Mutations in a minibinder for a Pirellulaceae thioredoxin domain protein

The target is a thioredoxin domain protein from Pirellulaceae, or possibly one domain of it.

Target sequence: MLAADSAAAKPNERGRTAANTTEDDSDPAEPATDSAATDSAATDKSADVKWFTDYKRALKKAKQLKRPLLIEFAATWCVPCRIMEKKVWTDDAVQNALKKDVVPLRIDMDAKHAPPLIEKFKVEFVPTILIINDEEEELIREGFVNAEDFLKMVRKSSKKSSETLP

Starting binder sequence: MRKKVREKFLEKLKKVKSPEELAEVYDEFYDFLSELYDSGELTEEDKEFFRRVNDAFRYLFKKYRKYFKRFRFFRR

The predicted pose of the binder on its target:
């Protein structure tokens, strides 16, 4: 359904599948089956959008919503990625675009499941911001961008999707 | 002049011998890049240099991985 560990810049051990509470018997009520619903609620208007972390789930969601999938490849050691976390992904217009125009997926380059995606999309450096359609075709790719250029990128991807249909 | 700043960072990266020194250089580079980002003066040459610095940080963070697994992503 939704990315379990949301905005990857935060070390939050309680994703929707966070096995643990202090109960140790089994998962108590996990905090999270609700991750996707949180996005629709927009209850915290200044809050960051919740990012998917699982490619297949994000792609499925993109197909359901008929939206392109936006993928940020990033890493903890990547300073430009930290700059984007502080100055791009927090921008109000960018947040609106992430919530309404795309399905946002964040891939940590050092995660165990990253290598197949790095190879599939030929990711050579971070940050890499990639927008693909629901048929997994690349619409546009950028590196380190500011908020204005990110918004232009999203608008360009919408035009390319329309042109491809006819 | 920009060349001298690049050489200074590369020299500092070579001298990193502890996770504390790594964190200091990382934060210093963050501050530098943050100011450059705010100025609107980022060039393609700058982006290429940042990729090289990223490669060094990737290596150093892997080297000191045990010290950083317990920390959340850097706060800045």
């Amino acid at each position: 359904m939704l990315a379990a560990d949301s905005a990857a810049a935060k070390p939050n051990e309680r994703g929707r599948t966070a096995a643990n509470t202090t109960e140790d018997d089994s998962d108590p009520a996990e905090p999270a089956t609700d991750s996707a619903a949180t996005d629709s609620a927009a209850t915290d208007k200044s809050a960051d959008v919740k990012w998917f972390t699982d490619y297949k789930r994000a792609l499925k969601k993109a197909k359901q919503l008929k939206r392109p999938l936006l993928i940020e490849f990033a890493a903890t050691w990547c300073v430009p990625c930290r700059i984007m976390e502080k100055k791009v992904w927090t921008d109000d217009a960018v947040q609106n675009a992430l919530k309404k125009d795309v399905v946002p997926l964040r891939i940590d380059m050092d995660a165990k499941h990253a290598p197949p995606l790095i190879e599939k999309f030929k990711v050579e450096f971070v940050p890499t911001i990639l927008i693909i359609n629901d048929e997994e075709e690349e619409l546009i790719r950028e590196g380190f961008v500011n908020a204005e250029d990110f918004l232009k990128m999203v608008r360009k991807s919408s035009k390319k999707s329309s042109e491809t249909l006819p | 002049m920009r060349k001298k700043v690049r050489e200074k960072f590369l020299e500092k990266l070579k001298k990193v011998k502890s996770p504390e020194e790594l964190a200091e250089v990382y934060d210093e580079f963050y501050d530098f890049l943050s100011e450059l980002y705010d100025s609107g003066e980022l060039t393609e040459e700058d982006k290429e240099f940042f990729r090289r610095v990223n490669d060094a940080f990737r290596y150093l963070f892997k080297k000191y991985r045990k010290y950083f697994k317990r920390f959340r992503f850097f706060r800045r």

Every structure and every effect on binding described here is a computational prediction, not a measurement.

1. Y30F, in the binder's second helix, leaves predicted binding about the same. Like the tyrosine, the phenylalanine rests against the target's V79, R82 and I83, and it also reaches K86, while binder F73 picks up target A75. The ring appears to matter more than its hydroxyl. The starting design remains the running best.

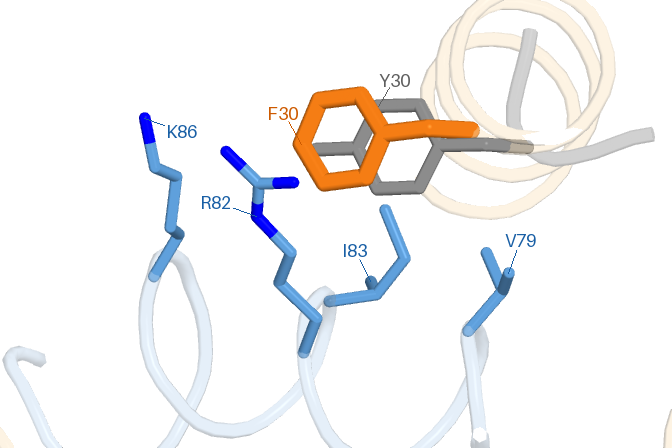
Y30F beside target V79, R82, I83 and K86, with the old side chain in gray, the new one in orange and target residues in blue. The close-ups each come from a single predicted structure, whose polar contacts are dashed; the text counts only contacts that most of the models share.

2. F61L+R76K is predicted to destabilize the complex greatly and is discarded. In the third helix, leucine keeps the phenylalanine's contact with target W77. The binder's loop residue R76 grazes target R82 and K86, and its replacement grazes only R82. The binder shifts, and its L33 leaves target F144. These modest changes do not explain so large a loss or assign it to either mutation.

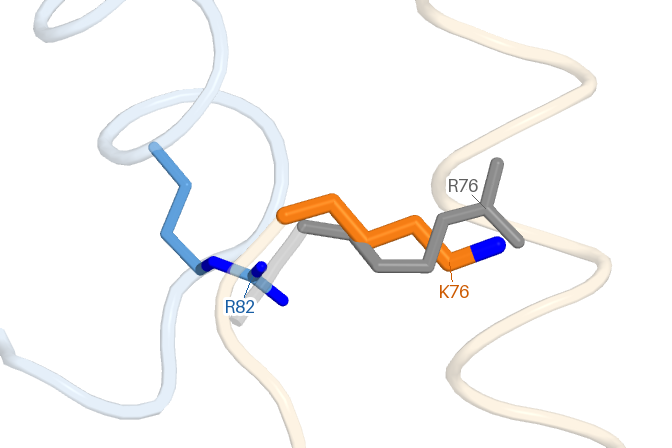
R76K near target R82, with the old binder superimposed on the new pose.

3. L42I is computed to be favorable and becomes the running best. Both side chains at this loop position lie against target F144. The binder repositions, and its L33 loses contact with that ring. Isoleucine branches closer to the backbone and may seat the loop better, but the contacts alone do not account for the gain.

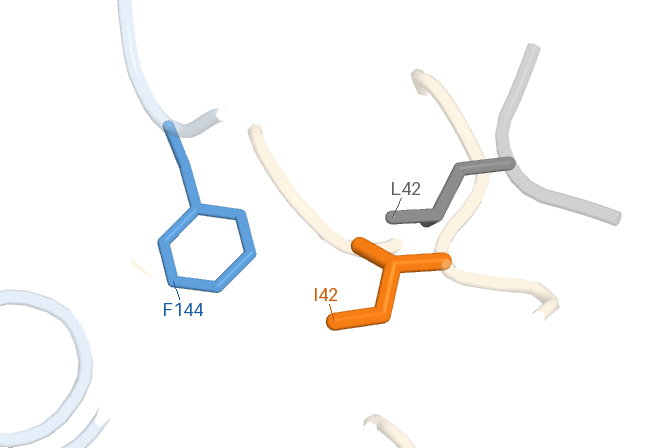
L42I next to target F144.

4. With Y30W, predicted binding is much weaker. Tryptophan retains the target's V79, R82 and I83 and adds K86, but the pose moves. Binder Y37 gains a hydrogen bond to the backbone of target K87, while binder Y26 loses both its hydrogen bond to the target's T76 backbone and its packing against W77. Since phenylalanine is tolerated here, the larger indole probably displaces the helix. Tyrosine stays.

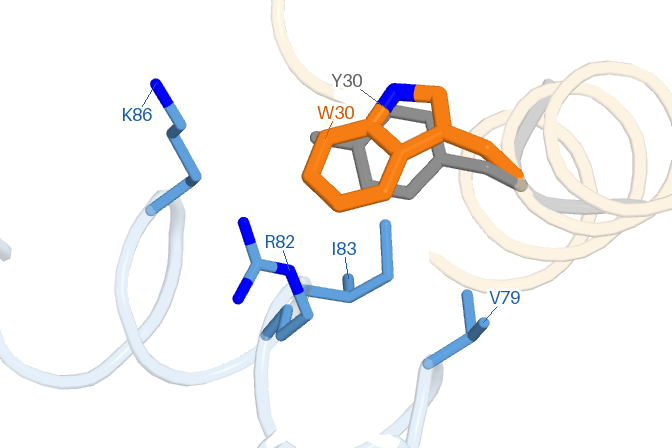
Y30W among target V79, R82, I83 and K86, with the old binder overlaid on the new pose.

5. R51F+R70M, both in the third helix, is computed to be unfavorable and is not kept. Phenylalanine takes over the arginine's contact with target F125, position 70 has no lasting partner before or after, and the pose shifts. Arginine's flexible, charged side chain may suit F125 better than a rigid ring does, although the paired mutations leave the cause uncertain.

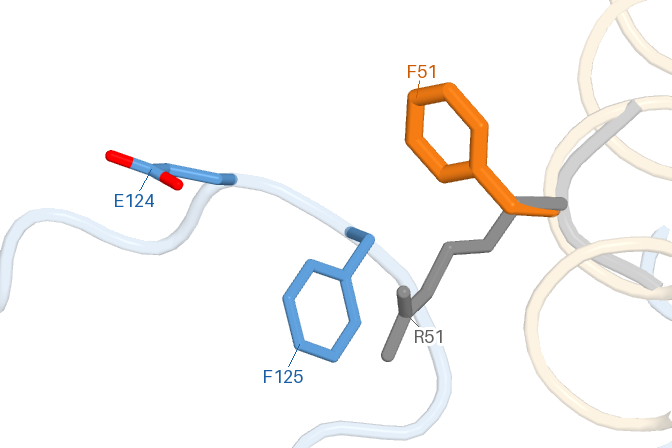
R51F near target E124 and F125, with the old binder superimposed on the new pose.

6. F29Y+S34E, in the second helix, is predicted to stabilize the complex. Position 29 keeps its contact with target V79. Serine 34 offers a hydrogen bond to target K87, whereas the longer, negatively charged glutamate lies along both K86 and K87 and forms salt bridges with them. This charge pairing is a plausible source of the gain, though neither mutation is tested alone. Both join L42I in the running best.

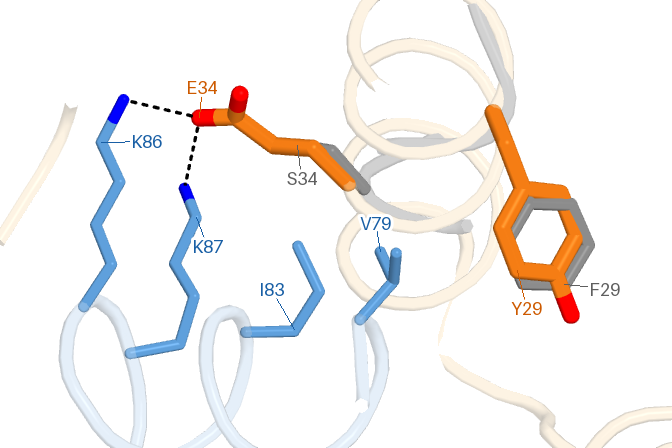
S34E and F29Y with target V79, I83, K86 and K87.

7. D38V is predicted to destabilize the complex severely. The aspartate, a helical turn beyond binder E34, forms a salt bridge with target K87; valine makes no sustained contact. Binder E34 also stops packing against target K86, and binder K47 loses its packing and backbone hydrogen bond with target F144. The acid seems to anchor this end of the helix, and it is retained.

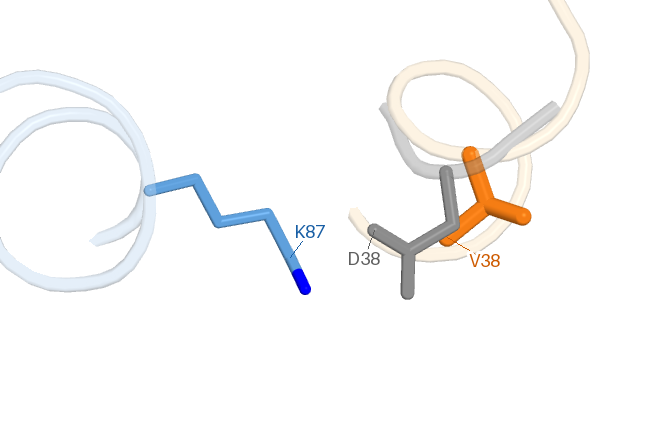
D38V beside target K87.

8. R72M is computed to be roughly neutral. Neither side chain at this third-helix position touches the target consistently, which probably explains why removing the charge matters so little. The running best is unchanged.

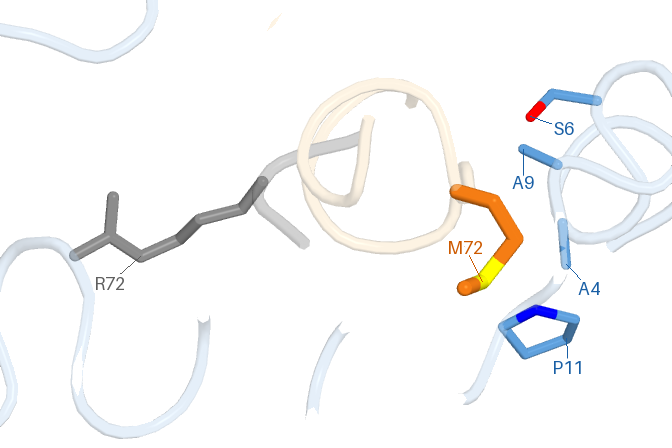
R72M with target A4, S6, A9 and P11, the old binder overlaid on the new pose.

9. Predicted binding is weaker with Y29V, so the tyrosine stays. Valine still meets target V79, but binder K47 loses its hydrogen bond and packing with target F144. A small, branched residue may fill the space less well than either aromatic ring and is also less suited to a helix, which could unsettle more distant contacts.

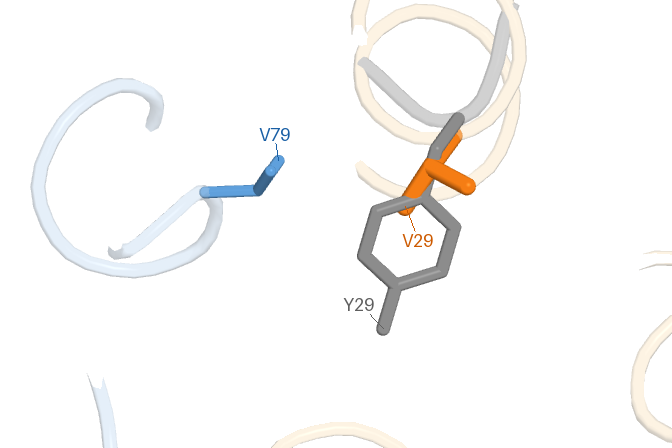
Y29V against target V79, with the old binder superimposed on the new pose.

10. Y37F+K47A is computed to be strongly unfavorable and is set aside. In the second helix, phenylalanine preserves the tyrosine's packing against target I83, K87, V88, F144 and N146, but lacks its hydrogen bond to the A147 backbone. In the third helix, alanine gives up the lysine's packing and backbone hydrogen bond with target F144. Binder Y26 also loses its bond to target T76, and binder Y30 and E34 no longer pack against target R82 and K86, respectively. Either mutation could contribute to this loosening.

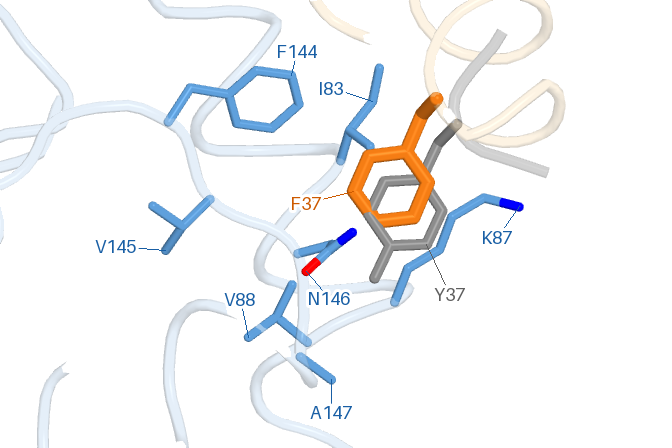
Y37F surrounded by target I83, K87, V88, F144, N146 and A147.

11. D38F+F74Y gives far weaker predicted binding and is dropped. Phenylalanine 38 leans on target K87 but cannot pair with its charge, while loop position 74 goes from brushing target R82 to packing against it. Binder E34 loses target K86, including the salt bridge, and binder Y37 loses target V88. The resemblance to round 7 points to the missing aspartate, though F74Y may share responsibility.

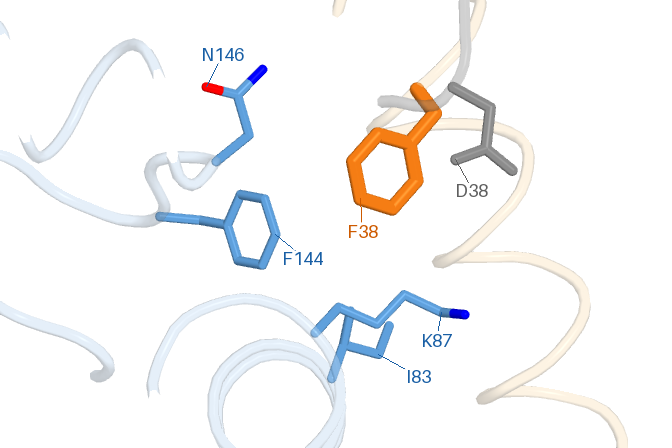
D38F near target I83, K87, F144 and N146.

12. Y37F+F61Y leaves the complex's predicted stability about the same, and the running best stands. Position 37 again keeps its packing without the bond to target A147, and tyrosine 61 still contacts target W77. Binder L33, E34 and R76 gain contacts with target F144, I83 and R82, respectively, while binder K47 and F50 stop packing against target F144 and P80. The hydroxyl at 37 thus looks dispensable, making K47A the likelier cause in round 10, unless F61Y compensates here.

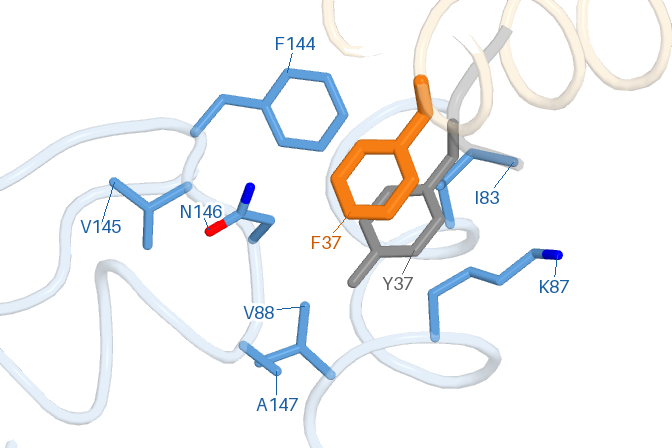
Y37F with target I83, K87, V88, F144, N146 and A147.

13. K47L+R51H is predicted to destabilize the complex markedly and is not carried forward. Leucine still touches target F144 but has no amine to donate to its backbone, and histidine remains against target F125. The binder moves, its Y26 losing target T76 and W77 and its Y30 losing target R82. Hydrophobic contact alone may be insufficient at 47, but replacing arginine 51 could also be costly.

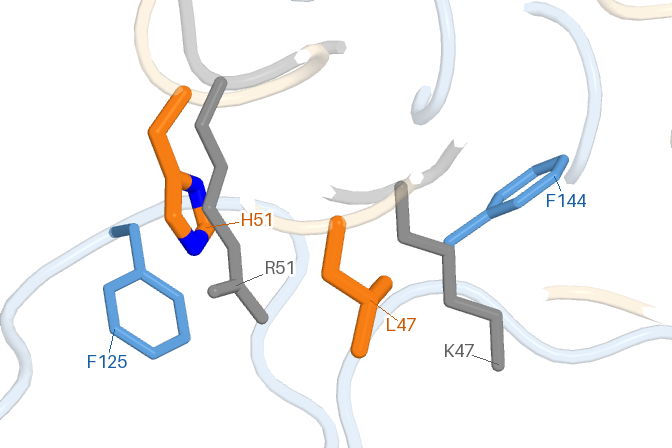
R51H and K47L beside target F125 and F144.

14. N54Y, in the third helix, is computed to make little difference and is not adopted. Asparagine contacts target W77 and C78 and hydrogen-bonds to the V126 backbone. Tyrosine gives up that bond and C78, spreading over W77, M109, E124, F125 and V126. Elsewhere, binder Y37 gains a bond to the target's K87 backbone and binder Y26 loses its bond to target T76, among other exchanges. Broader packing apparently just offsets what is lost.

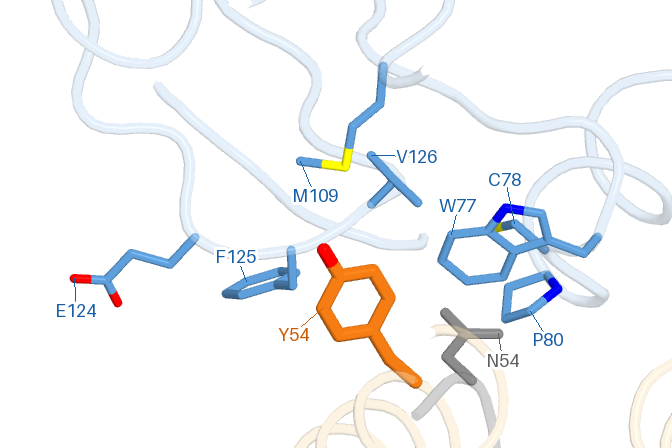
N54Y among target W77, C78, M109, E124, F125 and V126.

15. For K47V+F57W, predicted binding is much weaker, and the pair is rejected. Valine 47 has no stable hold on target F144. In the same helix, phenylalanine 57 sits against target W77 and V79, but the bulkier tryptophan only skims W77. The pose shifts, separating binder Y26, E34 and Y37 from their respective contacts with the target's T76 backbone, K86 and F144. Both positions lose contacts, so neither can be singled out.

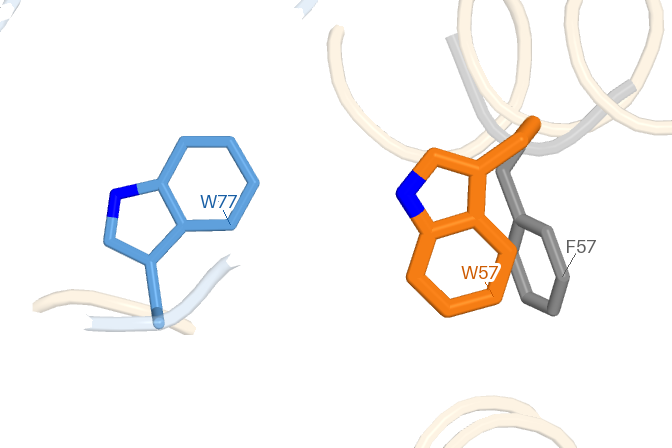
F57W near target W77, with the old binder overlaid on the new pose.

16. F61K is computed to be about neutral and is not kept. Lysine's aliphatic stem maintains contact with target W77, and the side chain adds a hydrogen bond to target T76. An aromatic ring therefore seems unnecessary here, so its removal alone is an unconvincing explanation for round 2.

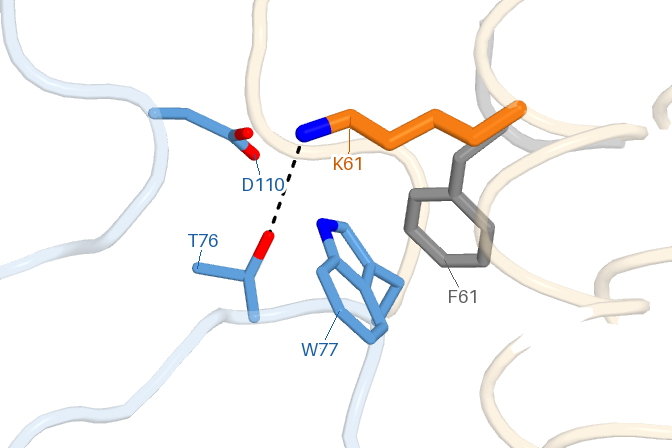
F61K with target T76, W77 and D110.

The best design overall is the one from round 6, carrying F29Y+S34E+L42I. Its predicted binding is much stronger than that of the starting design, and its interface is modelled with confidence.

Final binder sequence: MRKKVREKFLEKLKKVKSPEELAEVYDEYYDFLEELYDSGEITEEDKEFFRRVNDAFRYLFKKYRKYFKRFRFFRR

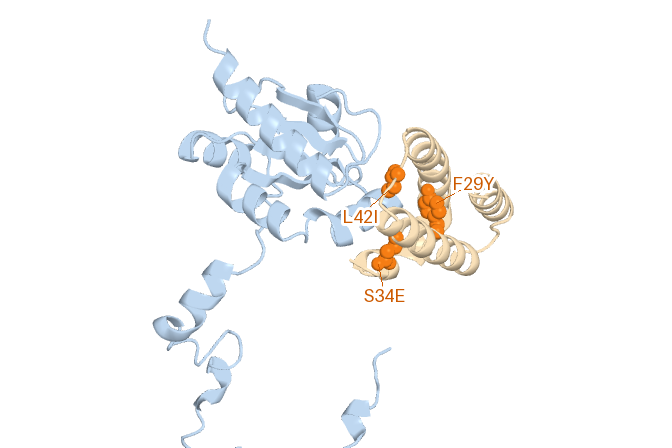
The final complex, with the target in pale blue, the binder in pale orange and the side chains that differ from the start as orange spheres.

Against this target, the predictions favor a largely hydrophobic binding face with charged partners alongside it. Binder Y26, Y29, Y30, L33, F50 and F57 cover the target's W77, V79, P80 and I83, with Y26 also bonding to the T76 backbone. Tyrosine or phenylalanine suits position 30, and apparently 29 and 37 as well. The target's K86 and K87 favor acids at binder positions 34 and 38. Around target F144, the preferred arrangement is isoleucine at 42, a ring at 37 and lysine at 47, which reaches the backbone. Arginine at 51 is worth keeping against target F125, although the evidence for both 47 and 51 comes only from paired mutations. Positions 54, 61 and 72 tolerate some change without predicted gain. The predictions argue against tryptophan at 30 and possibly 57, valine at 29, and hydrophobic replacements for the binder's D38 or K47.